# Binder variants against a Bdellovibrio lipocalin-like domain-containing protein

Target sequence: MITESLLGLWIFSSLIYQGQEVPRPNPALQIEYEFSSDGTNSLRYHRDGEPGFCERRALYQFSEETLMQEVVWINPSNADWCTQDSDMQLGRKTRSHIWFKNGRLFLDIEMGDEIISYIWERK

Starting minibinder: MSAAERLREVLREYIKDDDEYEATLLISGTIIIRPLKGSKDGKTYIAHIFEGEPPKEPPKKAKSLPKDIVKKLNAIRKEIPIGELVTFRLRQ

Co-folded model of the target and the binder:
Amino acid sequence: MITESLLGLWIFSSLIYQGQEVPRPNPALQIEYEFSSDGTNSLRYHRDGEPGFCERRALYQFSEETLMQEVVWINPSNADWCTQDSDMQLGRKTRSHIWFKNGRLFLDIEMGDEIISYIWERK
Amino acid sequence: MSAAERLREVLREYIKDDDEYEATLLISGTIIIRPLKGSKDGKTYIAHIFEGEPPKEPPKKAKSLPKDIVKKLNAIRKEIPIGELVTFRLRQ
């Protein structure tokens, strides 16, 4: 058994819905998730060819496959449309199941009574 | 106009049942549209709306939306909240 480390930079790769991987169709979307040893993480994304980006920082705690986060900073240079994203709201608290397999990070998002998993790979 | 009203206007051109649906636009640009619990005839739909393309091989229990519908969803994408459930009924 290999224990994976959460620390470092992760790049969004694909998602799992209903047990099936749904690859992203367009590499122009760039999503970065970086976990620092100081207890903060950063989520940042943009699409090549479109102006603007969204970025926020959160305090986090990770224990026993549970990631707890609270957004404590929103980049003042964020595009206006970032406000439509629940992950870009100051004070947002989340608690998610997060797990590792084959060097990839899986973040479970609850959608009603279903779970969608975001798949992240180390850069 | 609300996100629910915009989604209804686009989707009722294709989805013909009268069930209640909920949609989630993911940060990846993938939208998942599924019937609420208790639906009689509803089906789950999926599309990559930022790219204007349906997936070629959708998950087993989901159907791809037709390309013309996906393009219309792309045109309203900034009116759809990311990471939130939007509930709507197509016929009412």
């Amino acid at each position: 058994m290999i224990t994976e480390s959460l620390l470092g930079l992760w790049i969004f790769s694909s998602l799992i819905y209903q047990g099936q991987e749904v690859p992203r169709p367009n590499p122009a979307l760039q999503i970065e998730y970086e976990f620092s040893s100081d207890g903060t993480n950063s989520l940042r994304y943009h699409r090549d060819g479109e102006p603007g980006f969204c970025e926020r920082r959160a305090l986090y705690q990770f224990s026993e496959e549970t990631l707890m986060q609270e957004v404590v900073w929103i980049n003042p240079s964020n595009a206006d449309w970032c406000t439509q994203d629940s992950d870009m709201q100051l004070g947002r608290k989340t608690r998610s199941h997060i797990w590792f397999k084959n060097g990839r990070l899986f973040l479970d998002i609850e959608m009603g009574d279903e779970i969608i998993s975001y798949i992240w790979e180390r850069k | 106009m609300s996100a629910a009203e915009r989604l209804r206007e686009v989707l009722r051109e294709y989805i013909k049942d009268d069930d209640e649906y909920e949609a989630t636009l993911l940060i990846s640009g993938t939208i998942i549209i599924r019937p609420l619990k208790g639906s009689k005839d509803g089906k789950t739909y999926i599309a990559h709306i930022f790219e204007g393309e349906p997936p070629k091989e959708p998950p087993k229990k989901a159907k791809s939306l037709p390309k013309d519908i996906v393009k219309k969803l792309n045109a309203i994408r900034k009116e759809i909240p990311i990471g939130e459930l939007v509930t709507f009924r197509l016929r009412q």

All structures and binding effects described here were predicted by computer, and none was measured at the bench.

## The second strand and second helix

Arg34Val, Arg77Asn and Lys78Arg together gave a far poorer predicted binder than the start. On the binder's second strand, Arg34 had formed salt bridges with target Asp113 and Glu114. On its second helix, Arg77 had paired with target Glu50 while Lys78 lay against target Trp81. The variant could not be placed reliably, plausibly because two charges facing acidic residues were gone. The start remained the current lead.

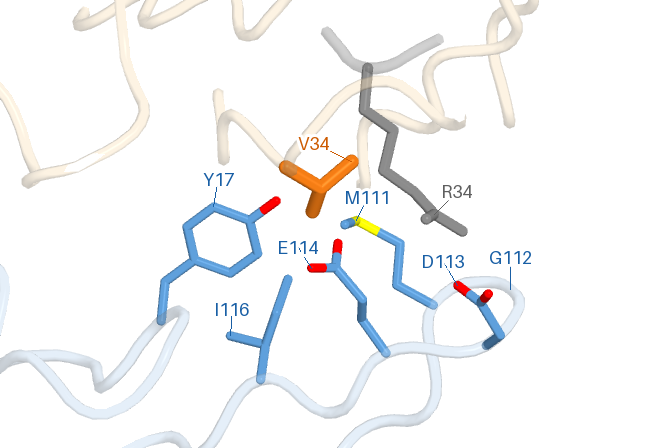
Arg34Val laid onto the starting pose near target Met111, Asp113 and Glu114, with the old side chain gray, the new one orange and target residues blue. Here and below, any dashes link polar atoms that lie close in one sampled model; some don't hold up in repeat predictions, and the text doesn't count them.

Lys56Ile, Lys78Arg and Leu85Thr made the modelled interaction much stronger, and this variant became the current lead. Arg78 kept the contact with target Trp81 and added a salt bridge to target Glu50 and a hydrogen bond to target Gln84. In the binder's loops, Ile56 only grazed target Val22, and Thr85, like the leucine before it, only brushed target Met111. New backbone hydrogen bonds reached target Arg47, Gln84 and Ser86. Arginine's broad guanidinium group can serve several partners at once, making it a likely contributor, though it was never tested alone and had not rescued the previous variant.

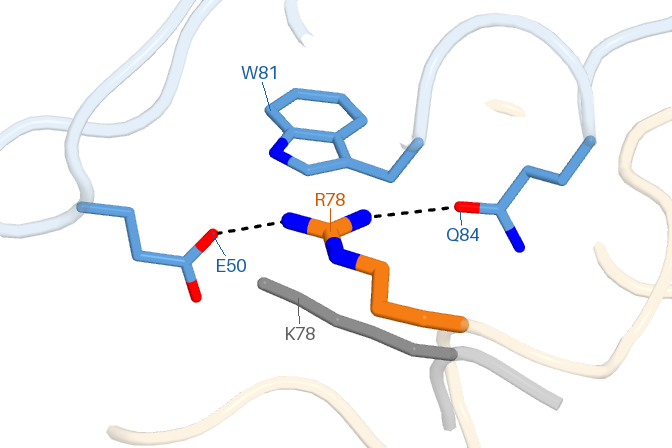
Lys78Arg beside target Glu50, Trp81 and Gln84.

## The loops and first strand

Combining Ile27Met, Glu53Tyr and Ile82Ser was expected to reduce affinity sharply. Binder Ile27 had nestled against target Ile31, Tyr45 and Tyr118, binder Glu53 against target Pro25 and Asn26, and binder Ile82 against target Gln84 and Asp85. No dependable complex emerged. Flexible methionine and small, polar serine may have replaced the isoleucines poorly, but the three loop swaps could not be separated.

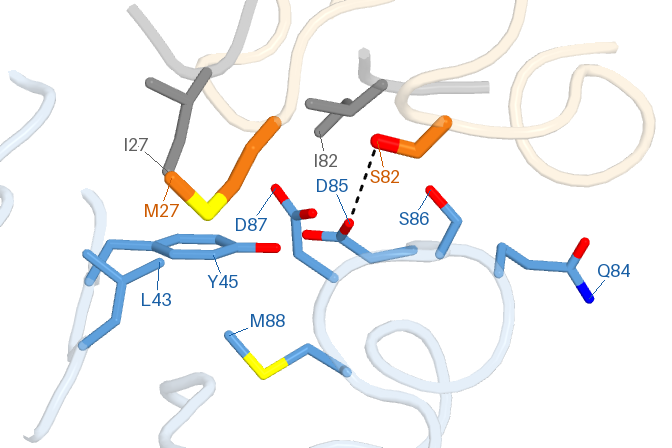
Ile27Met and Ile82Ser with target Leu43, Tyr45, Gln84 and Asp85.

Thr24Leu with the reversion Ile56Lys produced a better predicted binder, which took over as the current lead. On the first strand, Leu24 rested on target Met111 as threonine had, and its larger nonpolar side chain probably suited methionine better. Lys56 had no steady partner. Binder Glu22, Thr30 and Arg34 gained packing with target Met111, Leu15 and Glu114, respectively. Some packing on target Ile116 and Tyr17 was lost, as was a hydrogen bond to target Met111, so the benefit may reflect a wider adjustment.

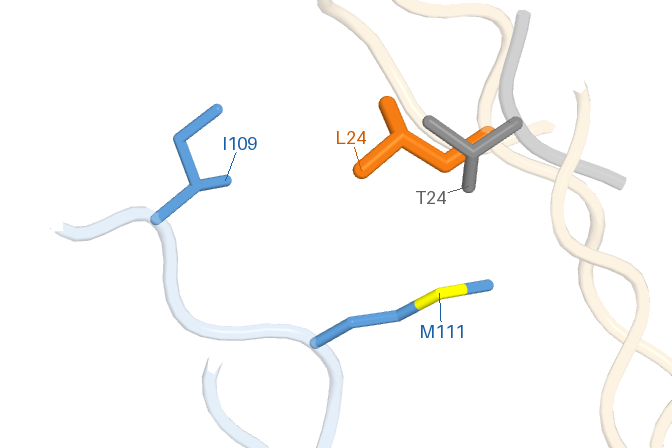
Thr24Leu next to target Ile109 and Met111.

The modelled interaction became far weaker with Leu24Asp, Ile27Thr and Ile46Met. The model found no convincing arrangement for this variant. Aspartate would put a charge against target Met111, and threonine a hydroxyl into the largely nonpolar patch around target Ile31, both plausible penalties. On the third strand, methionine may also have disturbed the contact that Ile46 had made with target Tyr17.

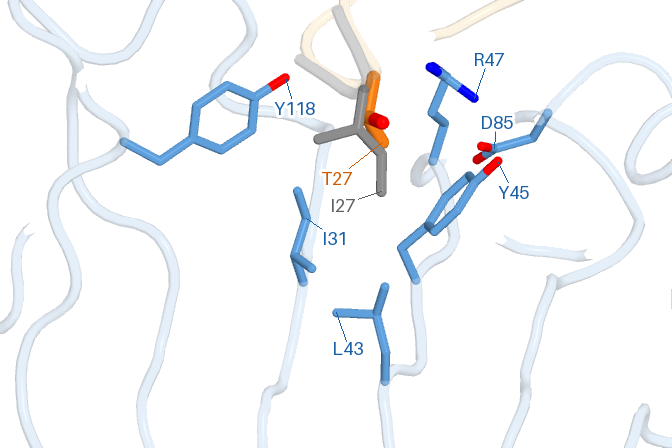
Ile27Thr among target Ile31, Tyr45 and Tyr118.

Leu26Glu, Arg34Lys and Ile82Glu yielded a much poorer predicted binder. Binder Leu26 had touched target Leu15 and Tyr118, and binder Ile82 had sat against target Asp85. With no trustworthy pose, the explanation is an inference: one new carboxylate would face a nonpolar surface and the other a like charge. Lys34 retained the positive charge that had paired with target Asp113 and Glu114.

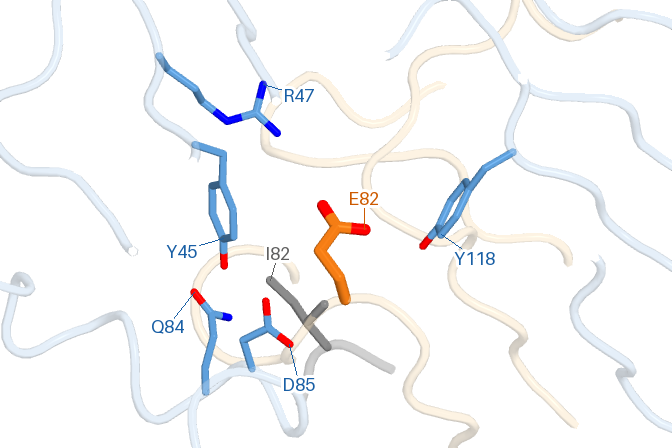
Ile82Glu laid onto the earlier pose near target Arg47, Gln84 and Asp85.

Ala23Leu with Ser28Ile was expected to lower affinity greatly. Ala23, on the first strand, had only skimmed target Met111, while Ser28 in the following loop had contacted target Phe12 and made a backbone hydrogen bond to target Arg47. The variant's placement was uncertain. Both swaps enlarged small residues, so crowding was a possible cause.

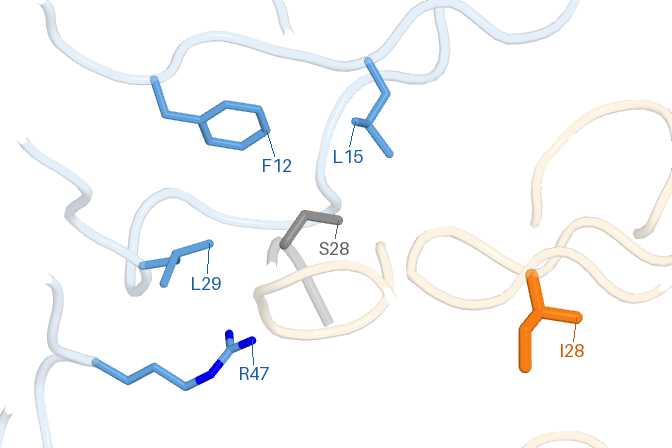
Ser28Ile laid onto the earlier pose beside target Phe12, Leu15, Leu29 and Arg47.

## The salt bridges and the contacts around target Gln84

A variant carrying Arg34Tyr, Thr44Tyr and Glu51Phe was a far poorer predicted binder. Neutral aromatic rings could not reproduce the salt bridges from binder Arg34 to target Asp113 and Glu114, or from binder Glu51 to target Arg47, which may explain why no clear complex formed in the model. The binder's loop residue Thr44 had made only glancing contact with target Tyr17.

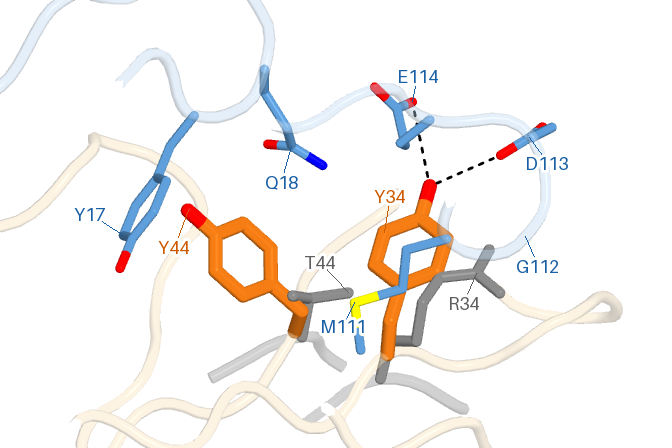
Arg34Tyr and Thr44Tyr with target Tyr17, Asp113 and Glu114.

Leu24Val, Arg77Glu and Ile80Thr greatly weakened the modelled interaction. Binder Arg77 and Ile80 had made backbone hydrogen bonds to target Gln84, which a swap need not break, and the new contacts could not be established. Valine may have fallen short of target Met111, and Glu77 may have been repelled by nearby target Glu50.

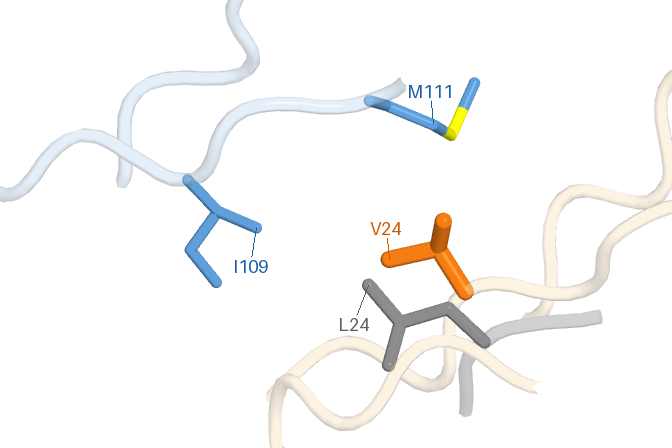
Leu24Val facing target Ile109 and Met111.

Predicted affinity fell steeply with Leu26Ile and Pro81Thr. Leu26 had lain against target Leu15 and Tyr118, whereas Pro81 had scarcely reached target Gln84. These contacts did not readily explain why the variant lacked a reliable pose. Branching closer to the backbone at position 26, or lost loop rigidity at 81, might have contributed.

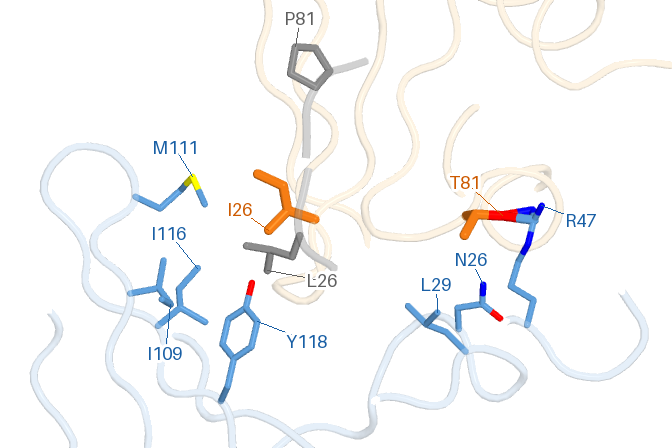
Leu26Ile and Pro81Thr with target Arg47, Met111, Ile116 and Tyr118.

Phe50Lys plus Ile82Asn made a much poorer predicted binder. The ring of binder Phe50 had leaned on target Arg47, where lysine would bring two positive charges together. Asparagine would remove nonpolar bulk beside target Gln84 and Asp85. Either loop swap could have accounted for the model's failure to settle on a complex.

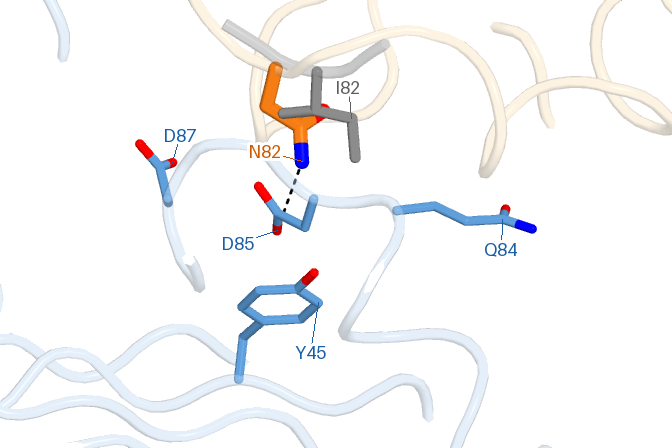
Ile82Asn near target Tyr45, Gln84, Asp85 and Asp87.

With Arg34Lys, Arg78Lys and Ile82Glu, the modelled interaction was far weaker. Here the new contacts could be read. Lys34 kept the salt bridges to target Asp113 and Glu114. Lys78 still touched target Trp81 but lost arginine's links to target Glu50 and Gln84. Glu82 preserved the backbone hydrogen bonds to target Gln84 and Ser86 and gained a salt bridge to target Arg47, yet sat close to the like charge of target Asp85. That repulsion and the losses at binder position 78 probably outweighed the new pairing.

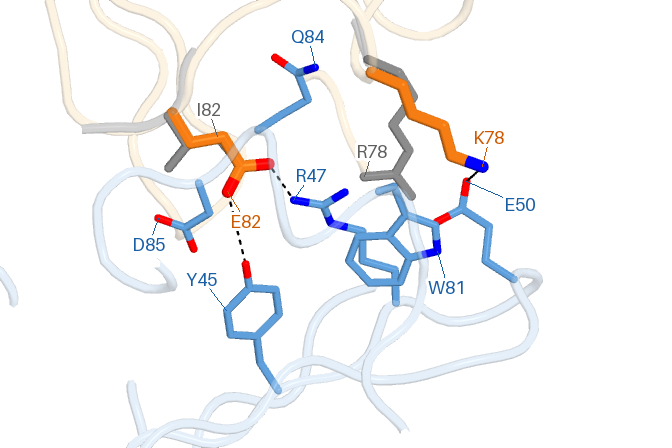
Ile82Glu and Arg78Lys with target Arg47, Glu50, Trp81, Gln84 and Asp85.

## The loop facing target Tyr17 and Gln20

Ile32Met, Pro59Asn and Lys60Tyr were expected to reduce affinity substantially. On the second strand, Ile32 had spanned target Tyr17, Met111 and Ile116. In the loop, Pro59 had fitted against target Tyr17, Gln20 and Val22, and Lys60 had made a backbone hydrogen bond to target Gln20. The variant had no credible placement, perhaps because more flexible residues replaced two compact, nonpolar partners of target Tyr17.

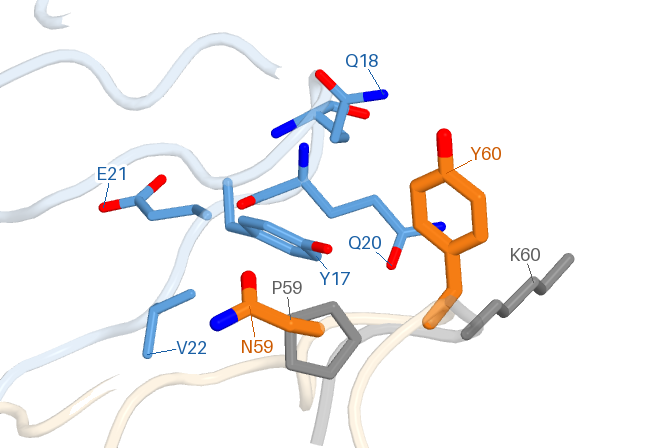
Pro59Asn and Lys60Tyr laid onto the earlier pose by target Tyr17, Gln20 and Val22.

His48Phe, Pro59Asp and Arg78Lys resulted in a far poorer predicted binder. His48, on the third strand, had contacted target Pro25, and without a reliable pose the fit of phenylalanine stayed unknown. Aspartate would place a charge where proline had met target Tyr17 and Val22, and lysine at binder position 78 had not bridged to target Glu50 in earlier models.

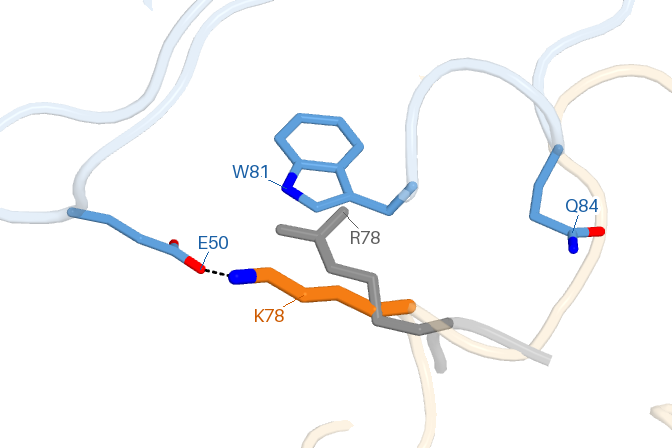
Arg78Lys beside target Glu50, Trp81 and Gln84.

## The patch at target Ile31, Tyr45 and Tyr118

Ile27Phe, Lys60Phe and Ile82Leu left the modelled interaction much weaker. The binder could not be positioned with confidence. Phenylalanine may have been too large for the patch that Ile27 had filled, and leucine the wrong shape beside target Gln84 and Asp85. The swap facing target Gln20 could also have played a part.

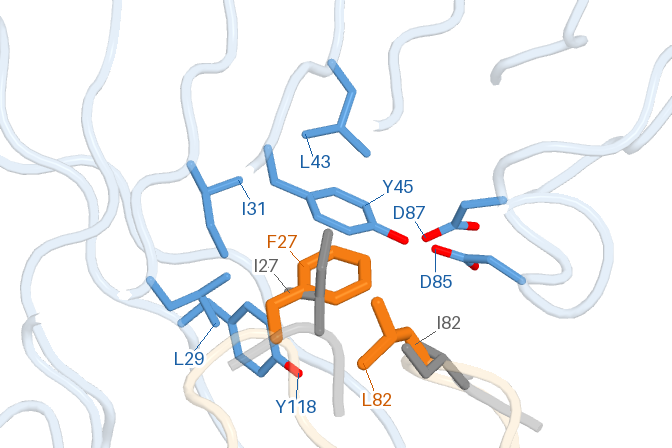
Ile27Phe and Ile82Leu with target Ile31, Tyr45, Asp85 and Tyr118.

Ala23Phe with Ile27Val was expected to reduce affinity, though less severely. Phe23, like alanine, only brushed target Met111, so bulk at that position did not itself prevent a modelled complex. Val27 still reached target Ile31, Tyr45 and Tyr118 but lost the backbone hydrogen bond to the last. Binder Leu26 also lost its packing on target Tyr118, and binder Ser28 its bond to target Arg47, suggesting that this stretch had shifted. The current lead was retained.

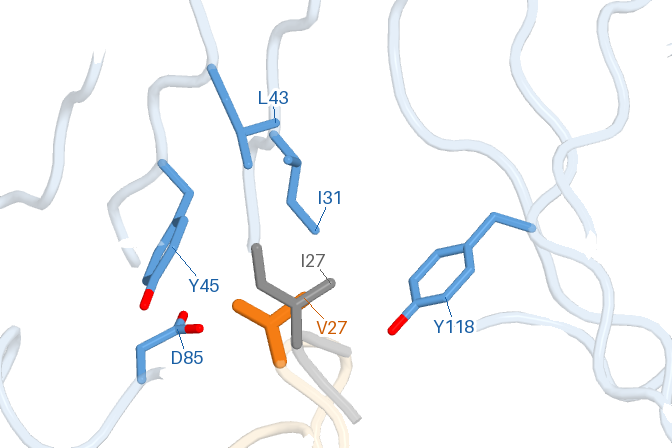
Ile27Val among target Ile31, Tyr45 and Tyr118.

## The whole interface

The best design carried Thr24Leu, Lys78Arg and Leu85Thr. It was a far better predicted binder than the start, with a confidently modelled interface.

Its sequence: MSAAERLREVLREYIKDDDEYEALLLISGTIIIRPLKGSKDGKTYIAHIFEGEPPKEPPKKAKSLPKDIVKKLNAIRREIPIGETVTFRLRQ

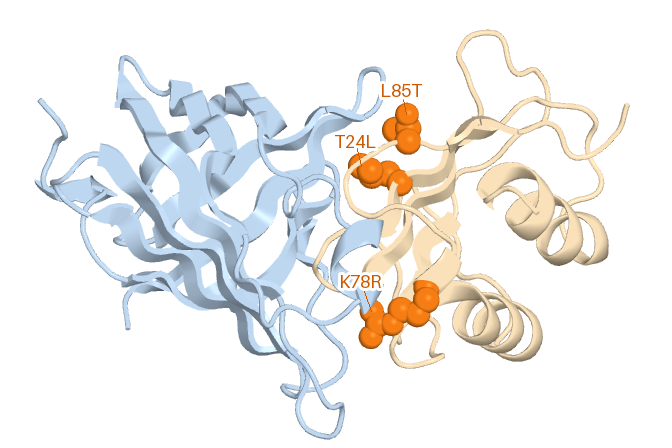
The final complex, with the target pale blue, the binder pale orange and the side chains from Thr24Leu, Lys78Arg and Leu85Thr as orange spheres.

The predictions favored a nonpolar center on the binder: Ile27 against target Ile31, Tyr45 and Tyr118, Leu26 against target Leu15 and Tyr118, Leu24 and Ile32 on target Met111, and Pro59 on target Tyr17. Around it they favored complementary charges, with binder Arg34 facing target Asp113 and Glu114, binder Glu51 facing target Arg47, and binder Arg78 engaging target Glu50, Trp81 and Gln84. Isoleucine was preferred at binder position 82, whose backbone paired with target Gln84 and Ser86.

Because every variant combined swaps, these preferences remain inferences. The predictions argued against acidic residues at binder positions 24, 26, 59 and 82, against removing the positive charge at 34 or returning to lysine at 78, and against adding bulk at 28. Even conservative replacements of binder Leu26, Ile27 or Ile82 appeared only in poorer predicted binders.